A nanobody against a bacterial nucleotidyltransferase domain protein

The starting design was a nanobody modelled against a nucleotidyltransferase domain-containing protein from Pseudomonadota, where it lay across a helix and the neighbouring strand and loops. All structures and effects on binding described here were computed, not measured.

Target sequence: MSTLLSRLRNILENQPDIRQALVFGSVAVGAARHDSDLDIAVEATHPLDAEEKLRLIEALAETIGRPVDLIDLKTIGSPLLGQILKHGQRILGSDADHAELIRRHLFDTEDFQPYVERMLRERRQAWIG

Starting nanobody: QVKLEESGGGSVQAGGSLRLSCAASGHTGGIIYMGWFRQVPGKEREGVARILVRSSRAWYADSVRDRFTISQDNAKNTVYLQMNSLKLEDTAIYYCTLRRLLLSGSRDHPDVWGQGTQVTVSS

Co-folded model of the target and the binder:
């Protein structure tokens, strides 16, 4: 798995505007029994359009040698985002970018309360940068 | 809504050949992959072949490599599986499948499956 993650990192570091990425699904939790499709979530500087998603899928799938399923972190909904944050394996990106995904998930879930939002903002400024 | 229609299954003697077809109809925009899985009763489905529609890059299970060939006719949204040198262990229900890119926020499942077609190889 670490060799796969390193290959994914190398590919994604060479793609324009990609800021972070995680592998999720059966590969990330160690439950893959066969060469499963690879589930990967990426965040670019902008929401990916359909053509950009297809180009990324093609680049990853051709190099990795298995089909790839791609999720855009900027546009996914909170049930799936929460699962990715909880169970995903980070392969590229800063701790600050990762923390921002967590903050967005917490604010999106309608479990959000004013004191939680304030606490997260203060922690982000003090610890992330 | 997308429908998959398989054809070409049937019975053949070991060493023989069959050609499966799968046509996609309905809302077929955004197809990324088309391909074939198979299932022997009592076992999990296994991937057989898959094609990346835009580039025609193909992947195969090791058990069928060099015997099966997947190909496509993009104008008809159709993929084919040419199965040569068939063996008894190739007996299974063969399912056509596709995966398509869904718009952001869609709740539809990205995978679509056909009803399956029986392939039976006898000695």
């Amino acid at each position: 798995m670490s060799t796969l993650l390193s290959r994914l990192r190398n590919i994604l570091e060479n793609q324009p505007d990609i800021r972070q990425a995680l592998v999720f699904g059966s590969v990330a939790v160690g439950a893959a029994r066969h060469d499963s499709d690879l589930d990967i979530a990426v965040e670019a500087t902008h929401p990916l359009d359909a053509e950009e998603k297809l180009r990324l899928i093609e680049a990853l799938a051709e190099t990795i040698g298995r089909p790839v399923d791609l999720i855009d972190l900027k546009t996914i909904g909170s049930p799936l985002l929460g699962q990715i944050l909880k169970h995903g394996q980070r392969i590229l990106g800063s701790d600050a970018d990762h923390a921002e995904l967590i903050r967005r998930h917490l604010f999106d879930t309608e479990d959000f309360q004013p004191y939680v939002e304030r606490m997260l903002r203060e922690r982000r400024q003090a610890w992330i940068g | 809504q997308v429908k998959l229609e398989e054809s070409g299954g049937g019975s053949v003697q070991a060493g023989g050949s069959l050609r499966l077809s799968c046509a996609a109809s309905g809302h077929t925009g955004g197809i990324i992959y088309m391909g074939w899985f198979r299932q022997v009763p009592g076992k999990e489905r296994e991937g057989v072949a898959r094609i990346l529609v835009r580039s025609s890059r193909a992947w195969y299970a090791d058990s069928v490599r060099d015997r099966f060939t997947i190909s496509q006719d993009n104008a008809k949204n159709t993929v084919y599986l040419q199965m040569n040198s068939l063996k008894l262990e190739d007996t299974a229900i063969y399912y056509c499948t596709l995966r398509r890119l869904l718009l952001s926020g869609s709740r539809d499942h990205p995978d679509v499956w056909g009803q399956g077609t029986q392939v039976t190889v006898s000695s």

Numbering is sequential along each chain rather than by an antibody scheme. In the binder's CDR1, Ile32 rested on the target helix and Tyr33 hydrogen-bonded to the strand's backbone. From CDR2, Trp59 covered target Ala61, Gly65 and Arg66, while Arg50 paired with target Asp37 and Arg54 with target Glu51 and Glu58. From CDR3, Arg99 formed salt bridges with target Asp37 and Asp69, and Leu101 leaned on the helix. Each round altered the best design so far, called the parent.

Round 1 changed glycine 29 to aspartate, isoleucine 32 to phenylalanine and leucine 102 to serine. Gly29 had no stable contact, Ile32 sat against target Leu54 and Ile57, and Leu102 grazed target Lys53. The combination was predicted to impair binding and was dropped. The variant could not be placed reliably, so contacts cannot explain the loss.

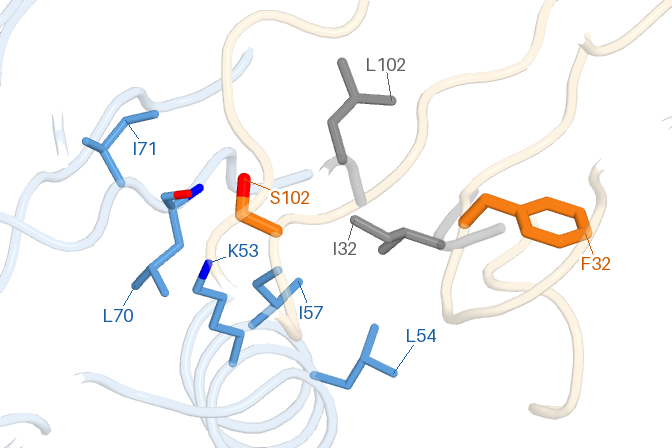
Leucine 102 to serine and isoleucine 32 to phenylalanine on the parent's pose, with old side chains gray, new ones orange, and target residues, including Lys53, Leu54 and Ile57, blue. Throughout, dashed lines are the polar contacts of just the one model drawn; the text goes by what most predictions agree on, which may be fewer bonds.

Round 2 changed only isoleucine 32 to valine, at the contact with target Leu54 and Ile57. This design was predicted to bind more tightly and became the parent. Valine kept both contacts, while binder Ser55 gained one with target Glu58 and binder Arg107 with target Leu80. A smaller branched side chain may have let the loops settle while still covering the hydrophobic patch.

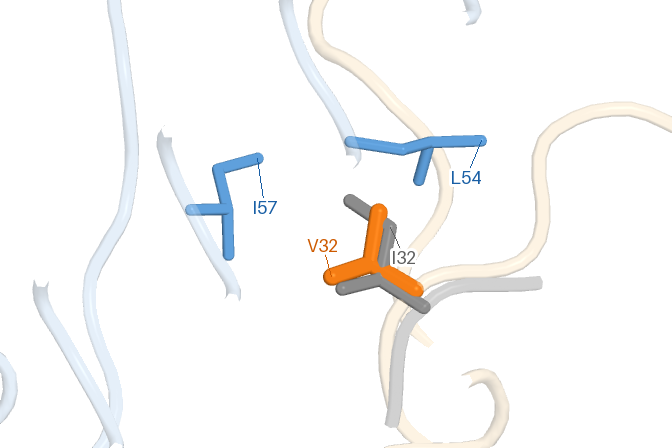
Isoleucine 32 to valine, beside target Leu54 and Ile57.

Round 3 changed serine 106 to aspartate, aspartate 108 to histidine and histidine 109 to tyrosine. Of these CDR3 residues, only Ser106 had reached the target, brushing its Leu80. The variant came out ahead in the prediction, and all three replacements were kept. Tyr109 lay against target Asp69 and hydrogen-bonded to the backbone of target Leu70, while the other two found no lasting partner and binder Arg107 left target Leu80. The tyrosine's contacts may explain the gain, but it was not tested alone.

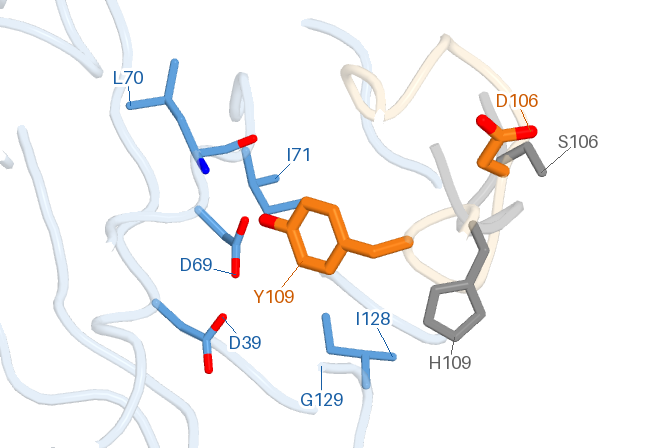
Histidine 109 to tyrosine and serine 106 to aspartate, with target Asp39, Asp69 and Leu70.

Round 4 changed arginine 57 to phenylalanine, leucine 102 to serine and tyrosine 109 to arginine. Arg57 had held target Glu62 by a salt bridge and a backbone hydrogen bond, Leu102 had touched target Ile71, and Tyr109 target Asp69 and Leu70. Predicted binding was about the same, so the parent stayed. Phe57 still rested on target Glu62, Arg109 made no steady contact, and the Ser102 backbone hydrogen-bonded to target Lys53. Gains and losses may have cancelled.

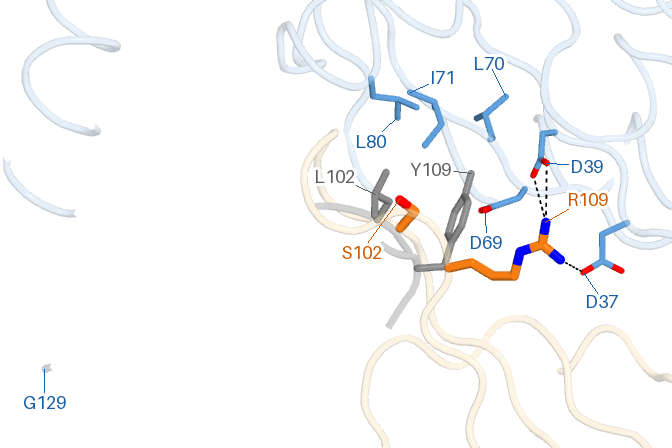
Tyrosine 109 to arginine and leucine 102 to serine, with target Asp69, Leu70 and Ile71.

Round 5 changed valine 32 to tryptophan, tyrosine 33 to valine and leucine 101 to asparagine. Val32 had touched target Ile57, Tyr33 target Pro67 and Val68, and Leu101 target Ala50, Lys53 and Leu54. The design fell far behind in the prediction. No dependable pose emerged. Together the replacements probably disrupted the hydrophobic fit, though their shares cannot be separated.

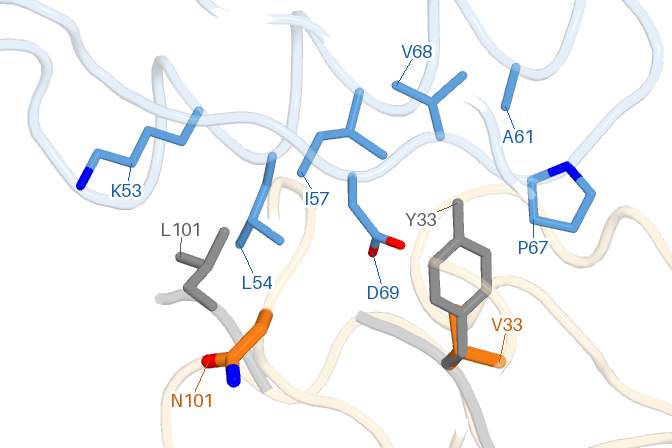
Leucine 101 to asparagine and tyrosine 33 to valine on the parent's pose, with target Lys53, Leu54, Pro67 and Val68.

Round 6 changed serine 56 to glycine and arginine 57 to leucine. Ser56 had no regular partner, whereas Arg57 held target Glu62. Weaker binding was predicted, and the parent stood. Leu57 lay against target Ala61 and Glu62, but the nanobody shifted and its Ser55 lost a hydrogen bond to that glutamate. Lost polar contacts may have mattered, although round 4 had removed the arginine without net cost, so the flexible glycine could also have contributed.

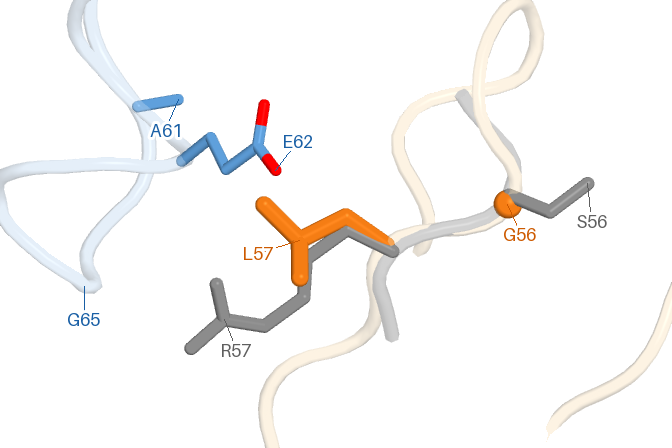
Arginine 57 to leucine and serine 56 to glycine, with target Ala61, Glu62 and Gly65.

Round 7 changed tyrosine 33 to phenylalanine. The tyrosine had covered target Pro67 and Val68 and hydrogen-bonded to the latter's backbone. This replacement was predicted to impair binding severely. The ring still touched both residues, and target Ile57 too, but the hydrogen bond vanished, the pose moved, and binder Arg99 lost its salt bridge to target Asp69. Phenylalanine lacks only the hydroxyl, which suggests that this group held the nanobody in register.

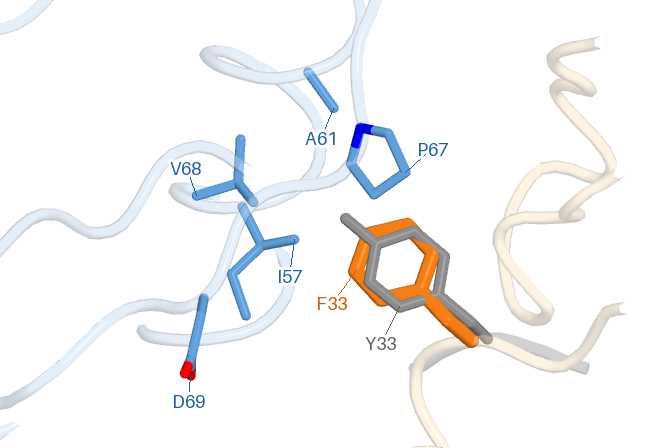
Tyrosine 33 to phenylalanine, with target Ile57, Pro67 and Val68.

Round 8 changed tryptophan 59 to glutamine. The tryptophan had spanned target Ala61, Gly65, Arg66 and Pro67, with a hydrogen bond to the glycine's backbone. The variant was predicted to bind far more weakly and had no trustworthy pose. Glutamine can also donate a hydrogen bond, so what it lacked was probably the broad, rigid ring.

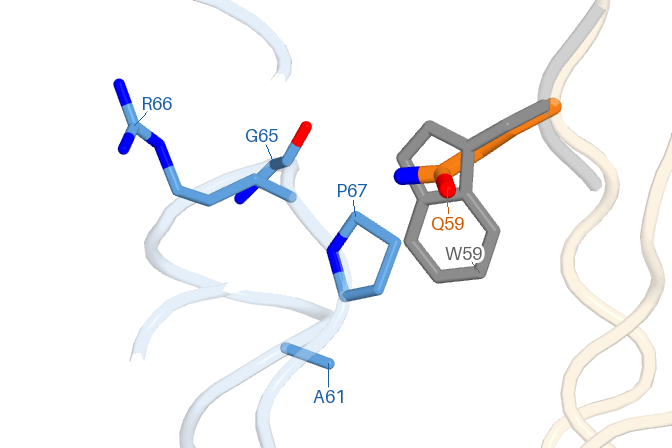
Tryptophan 59 to glutamine on the parent's pose, with target Ala61, Gly65, Arg66 and Pro67.

Round 9 changed aspartate 106 back to serine and arginine 107 to serine. Asp106 had no stable contact, and Arg107 lay against target Pro79. The pair was predicted to improve binding and was carried forward. Ser106 now touched target Phe24, Ser107 had no steady partner, and binder Tyr109 stopped packing against target Asp69. The binder's unchanged His108 gained hydrogen bonds to target Asp37 and Asp39. Shedding a negative charge and a long side chain may have let the loop fit this acidic patch.

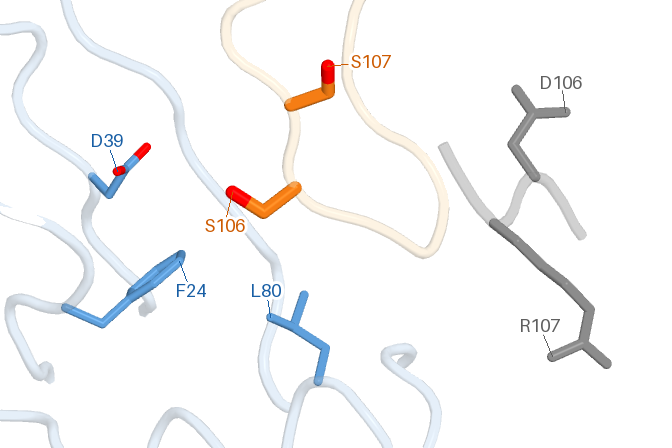
Aspartate 106 to serine and arginine 107 to serine, with the old binder laid onto the new pose near target Phe24, Asp39 and Leu80.

Round 10 changed arginine 57 to glycine, glycine 105 to glutamine and serine 106 to threonine. Arg57 had gripped target Glu62, Gly105 had skimmed target Ile71 and Leu80, and Ser106 had met target Phe24. The prediction put this variant far behind. Gly57 made no steady contact, Gln105 only grazed target Leu80, and Thr106 merely brushed target Asp39. Losing contacts in two loops at once was the likely cost.

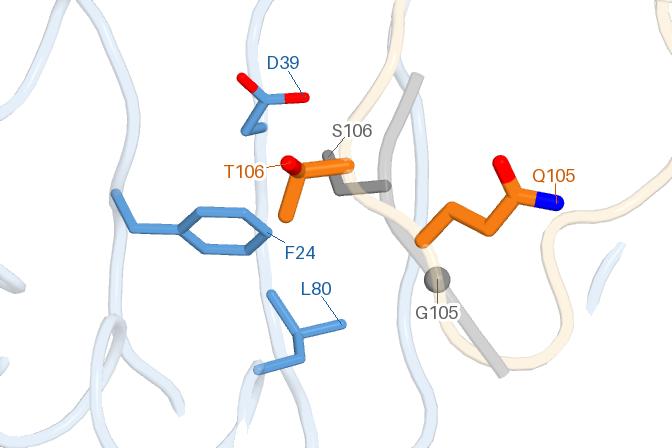
Serine 106 to threonine and glycine 105 to glutamine, with target Phe24, Asp39 and Leu80.

Round 11 changed arginine 57 to lysine, serine 106 to aspartate and histidine 108 to tyrosine. Arg57 had engaged target Glu62, Ser106 target Phe24, and His108 target Asp37, Asp39 and Asp69. Much weaker binding was predicted. Lys57 touched target Glu62 without the salt bridge or hydrogen bond, Asp106 scarcely reached target Gly77, and Tyr108 had no lasting contact. The lost polar bonds plausibly explain this, though no one replacement can be blamed.

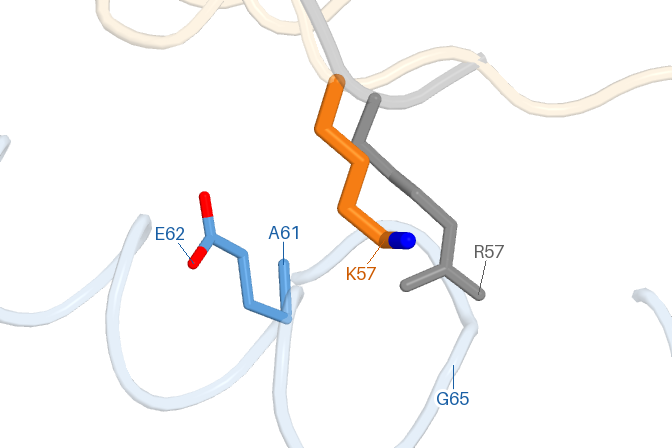
Arginine 57 to lysine, with target Ala61, Glu62 and Gly65.

Round 12 changed arginine 54 to glutamate and serine 107 to asparagine. Arg54 had bridged target Glu51 and Glu58 and lain along target Leu54, while Ser107 had no regular partner. The replacements were predicted to impair binding greatly, and no reliable pose was found. Repulsion between the new glutamate and those of the helix is the likeliest reason, although it was not isolated.

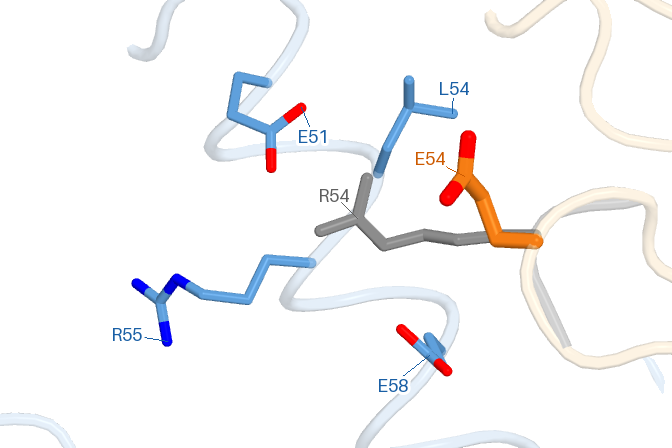
Arginine 54 to glutamate on the parent's pose, with target Glu51, Leu54 and Glu58.

Round 13 changed tryptophan 59 to glycine and glycine 105 to tyrosine. Trp59 had covered target Ala61 and Gly65 through Pro67, and Gly105 had lightly touched target Ile71 and Leu80. This design came out far behind in the prediction. It could not be placed with confidence, echoing the loss of the tryptophan in round 8, though the bulky tyrosine may have added to the cost.

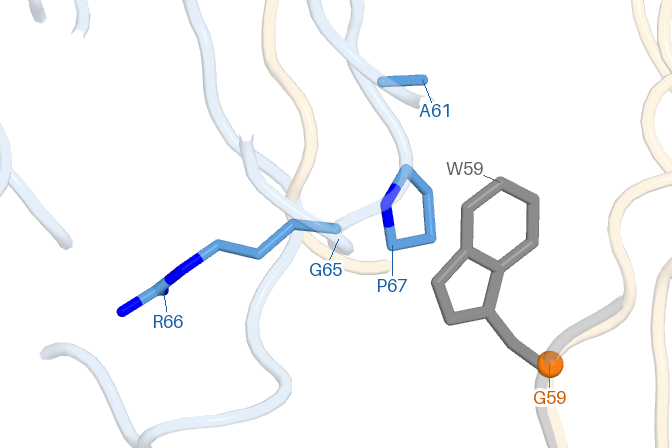
Tryptophan 59 to glycine on the parent's pose, with target Ala61, Gly65, Arg66 and Pro67.

Round 14 changed tyrosine 33 to isoleucine and histidine 108 to tyrosine. Tyr33 had hydrogen-bonded to the backbone of target Val68, and His108 to the target's aspartate cluster. The variant was predicted to bind much more weakly. Its pose was uncertain, but isoleucine lacks the hydroxyl implicated in round 7, and tyrosine may fit poorly in the histidine's place.

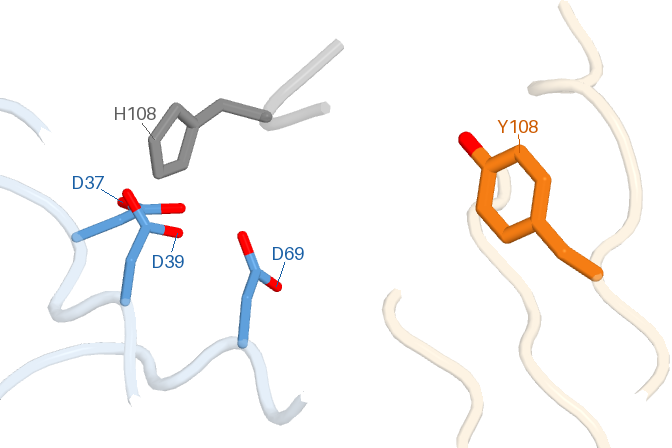
Histidine 108 to tyrosine on the parent's pose, with target Asp37, Asp39 and Asp69.

Round 15 changed arginine 50 to serine, serine 104 to threonine and glycine 105 to asparagine. Arg50 had paired with target Asp37 and rested on target Pro67, while the other two made only glancing contacts around target Leu80. Predicted binding weakened sharply. Ser50 just reached target Pro67, Thr104 grazed target Leu80, and Asn105 had no steady partner. The missing salt bridge is a plausible cause, but every variant replacing Gly105 also fared badly, always alongside other changes.

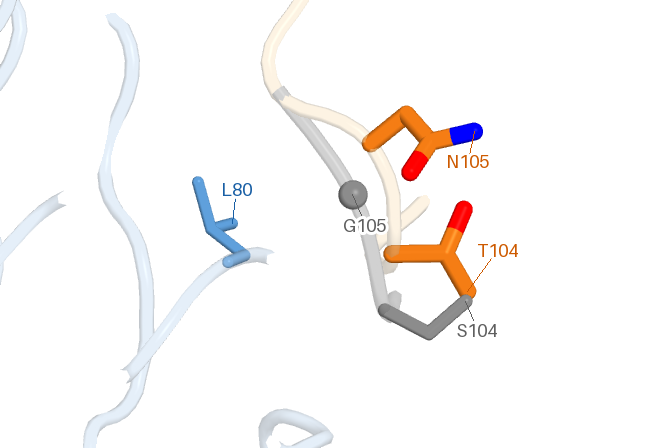
Glycine 105 to asparagine and serine 104 to threonine, with target Leu80.

The best design was the one from round 9, predicted with a confident interface to bind far more tightly than the start. Its net replacements were isoleucine 32 to valine, arginine 107 to serine, aspartate 108 to histidine and histidine 109 to tyrosine.

Final nanobody: QVKLEESGGGSVQAGGSLRLSCAASGHTGGIVYMGWFRQVPGKEREGVARILVRSSRAWYADSVRDRFTISQDNAKNTVYLQMNSLKLEDTAIYYCTLRRLLLSGSSHYPDVWGQGTQVTVSS

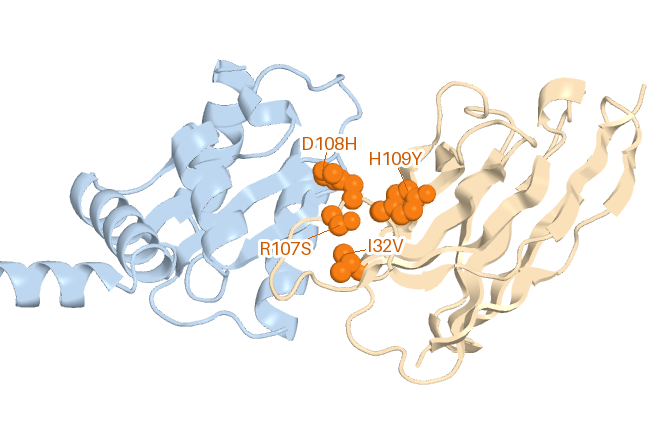
The whole final complex, with the target pale blue, the binder pale orange and side chains that differ from the start as orange spheres.

Against this target, the predictions most clearly favored three binder residues tested by single replacements: a compact valine at 32 against target Ile57, a tyrosine at 33 whose hydroxyl reaches the backbone of target Val68, and a broad tryptophan at 59 over target Gly65 through Pro67.

With less certainty, because the evidence came from combined replacements, they favored partners for the target's acidic groups: binder Arg50 for target Asp37, binder Arg54 for target Glu51 and Glu58, and binder His108 for the aspartate cluster, with small, neutral residues at 106 and 107. Binder Arg57 suited target Glu62, though one combination tolerated phenylalanine there. The predictions argued against removing the hydroxyl at binder position 33 or the ring at 59 and, more tentatively, against aromatic bulk at 32 or 108 and negative charge at 54 or 106.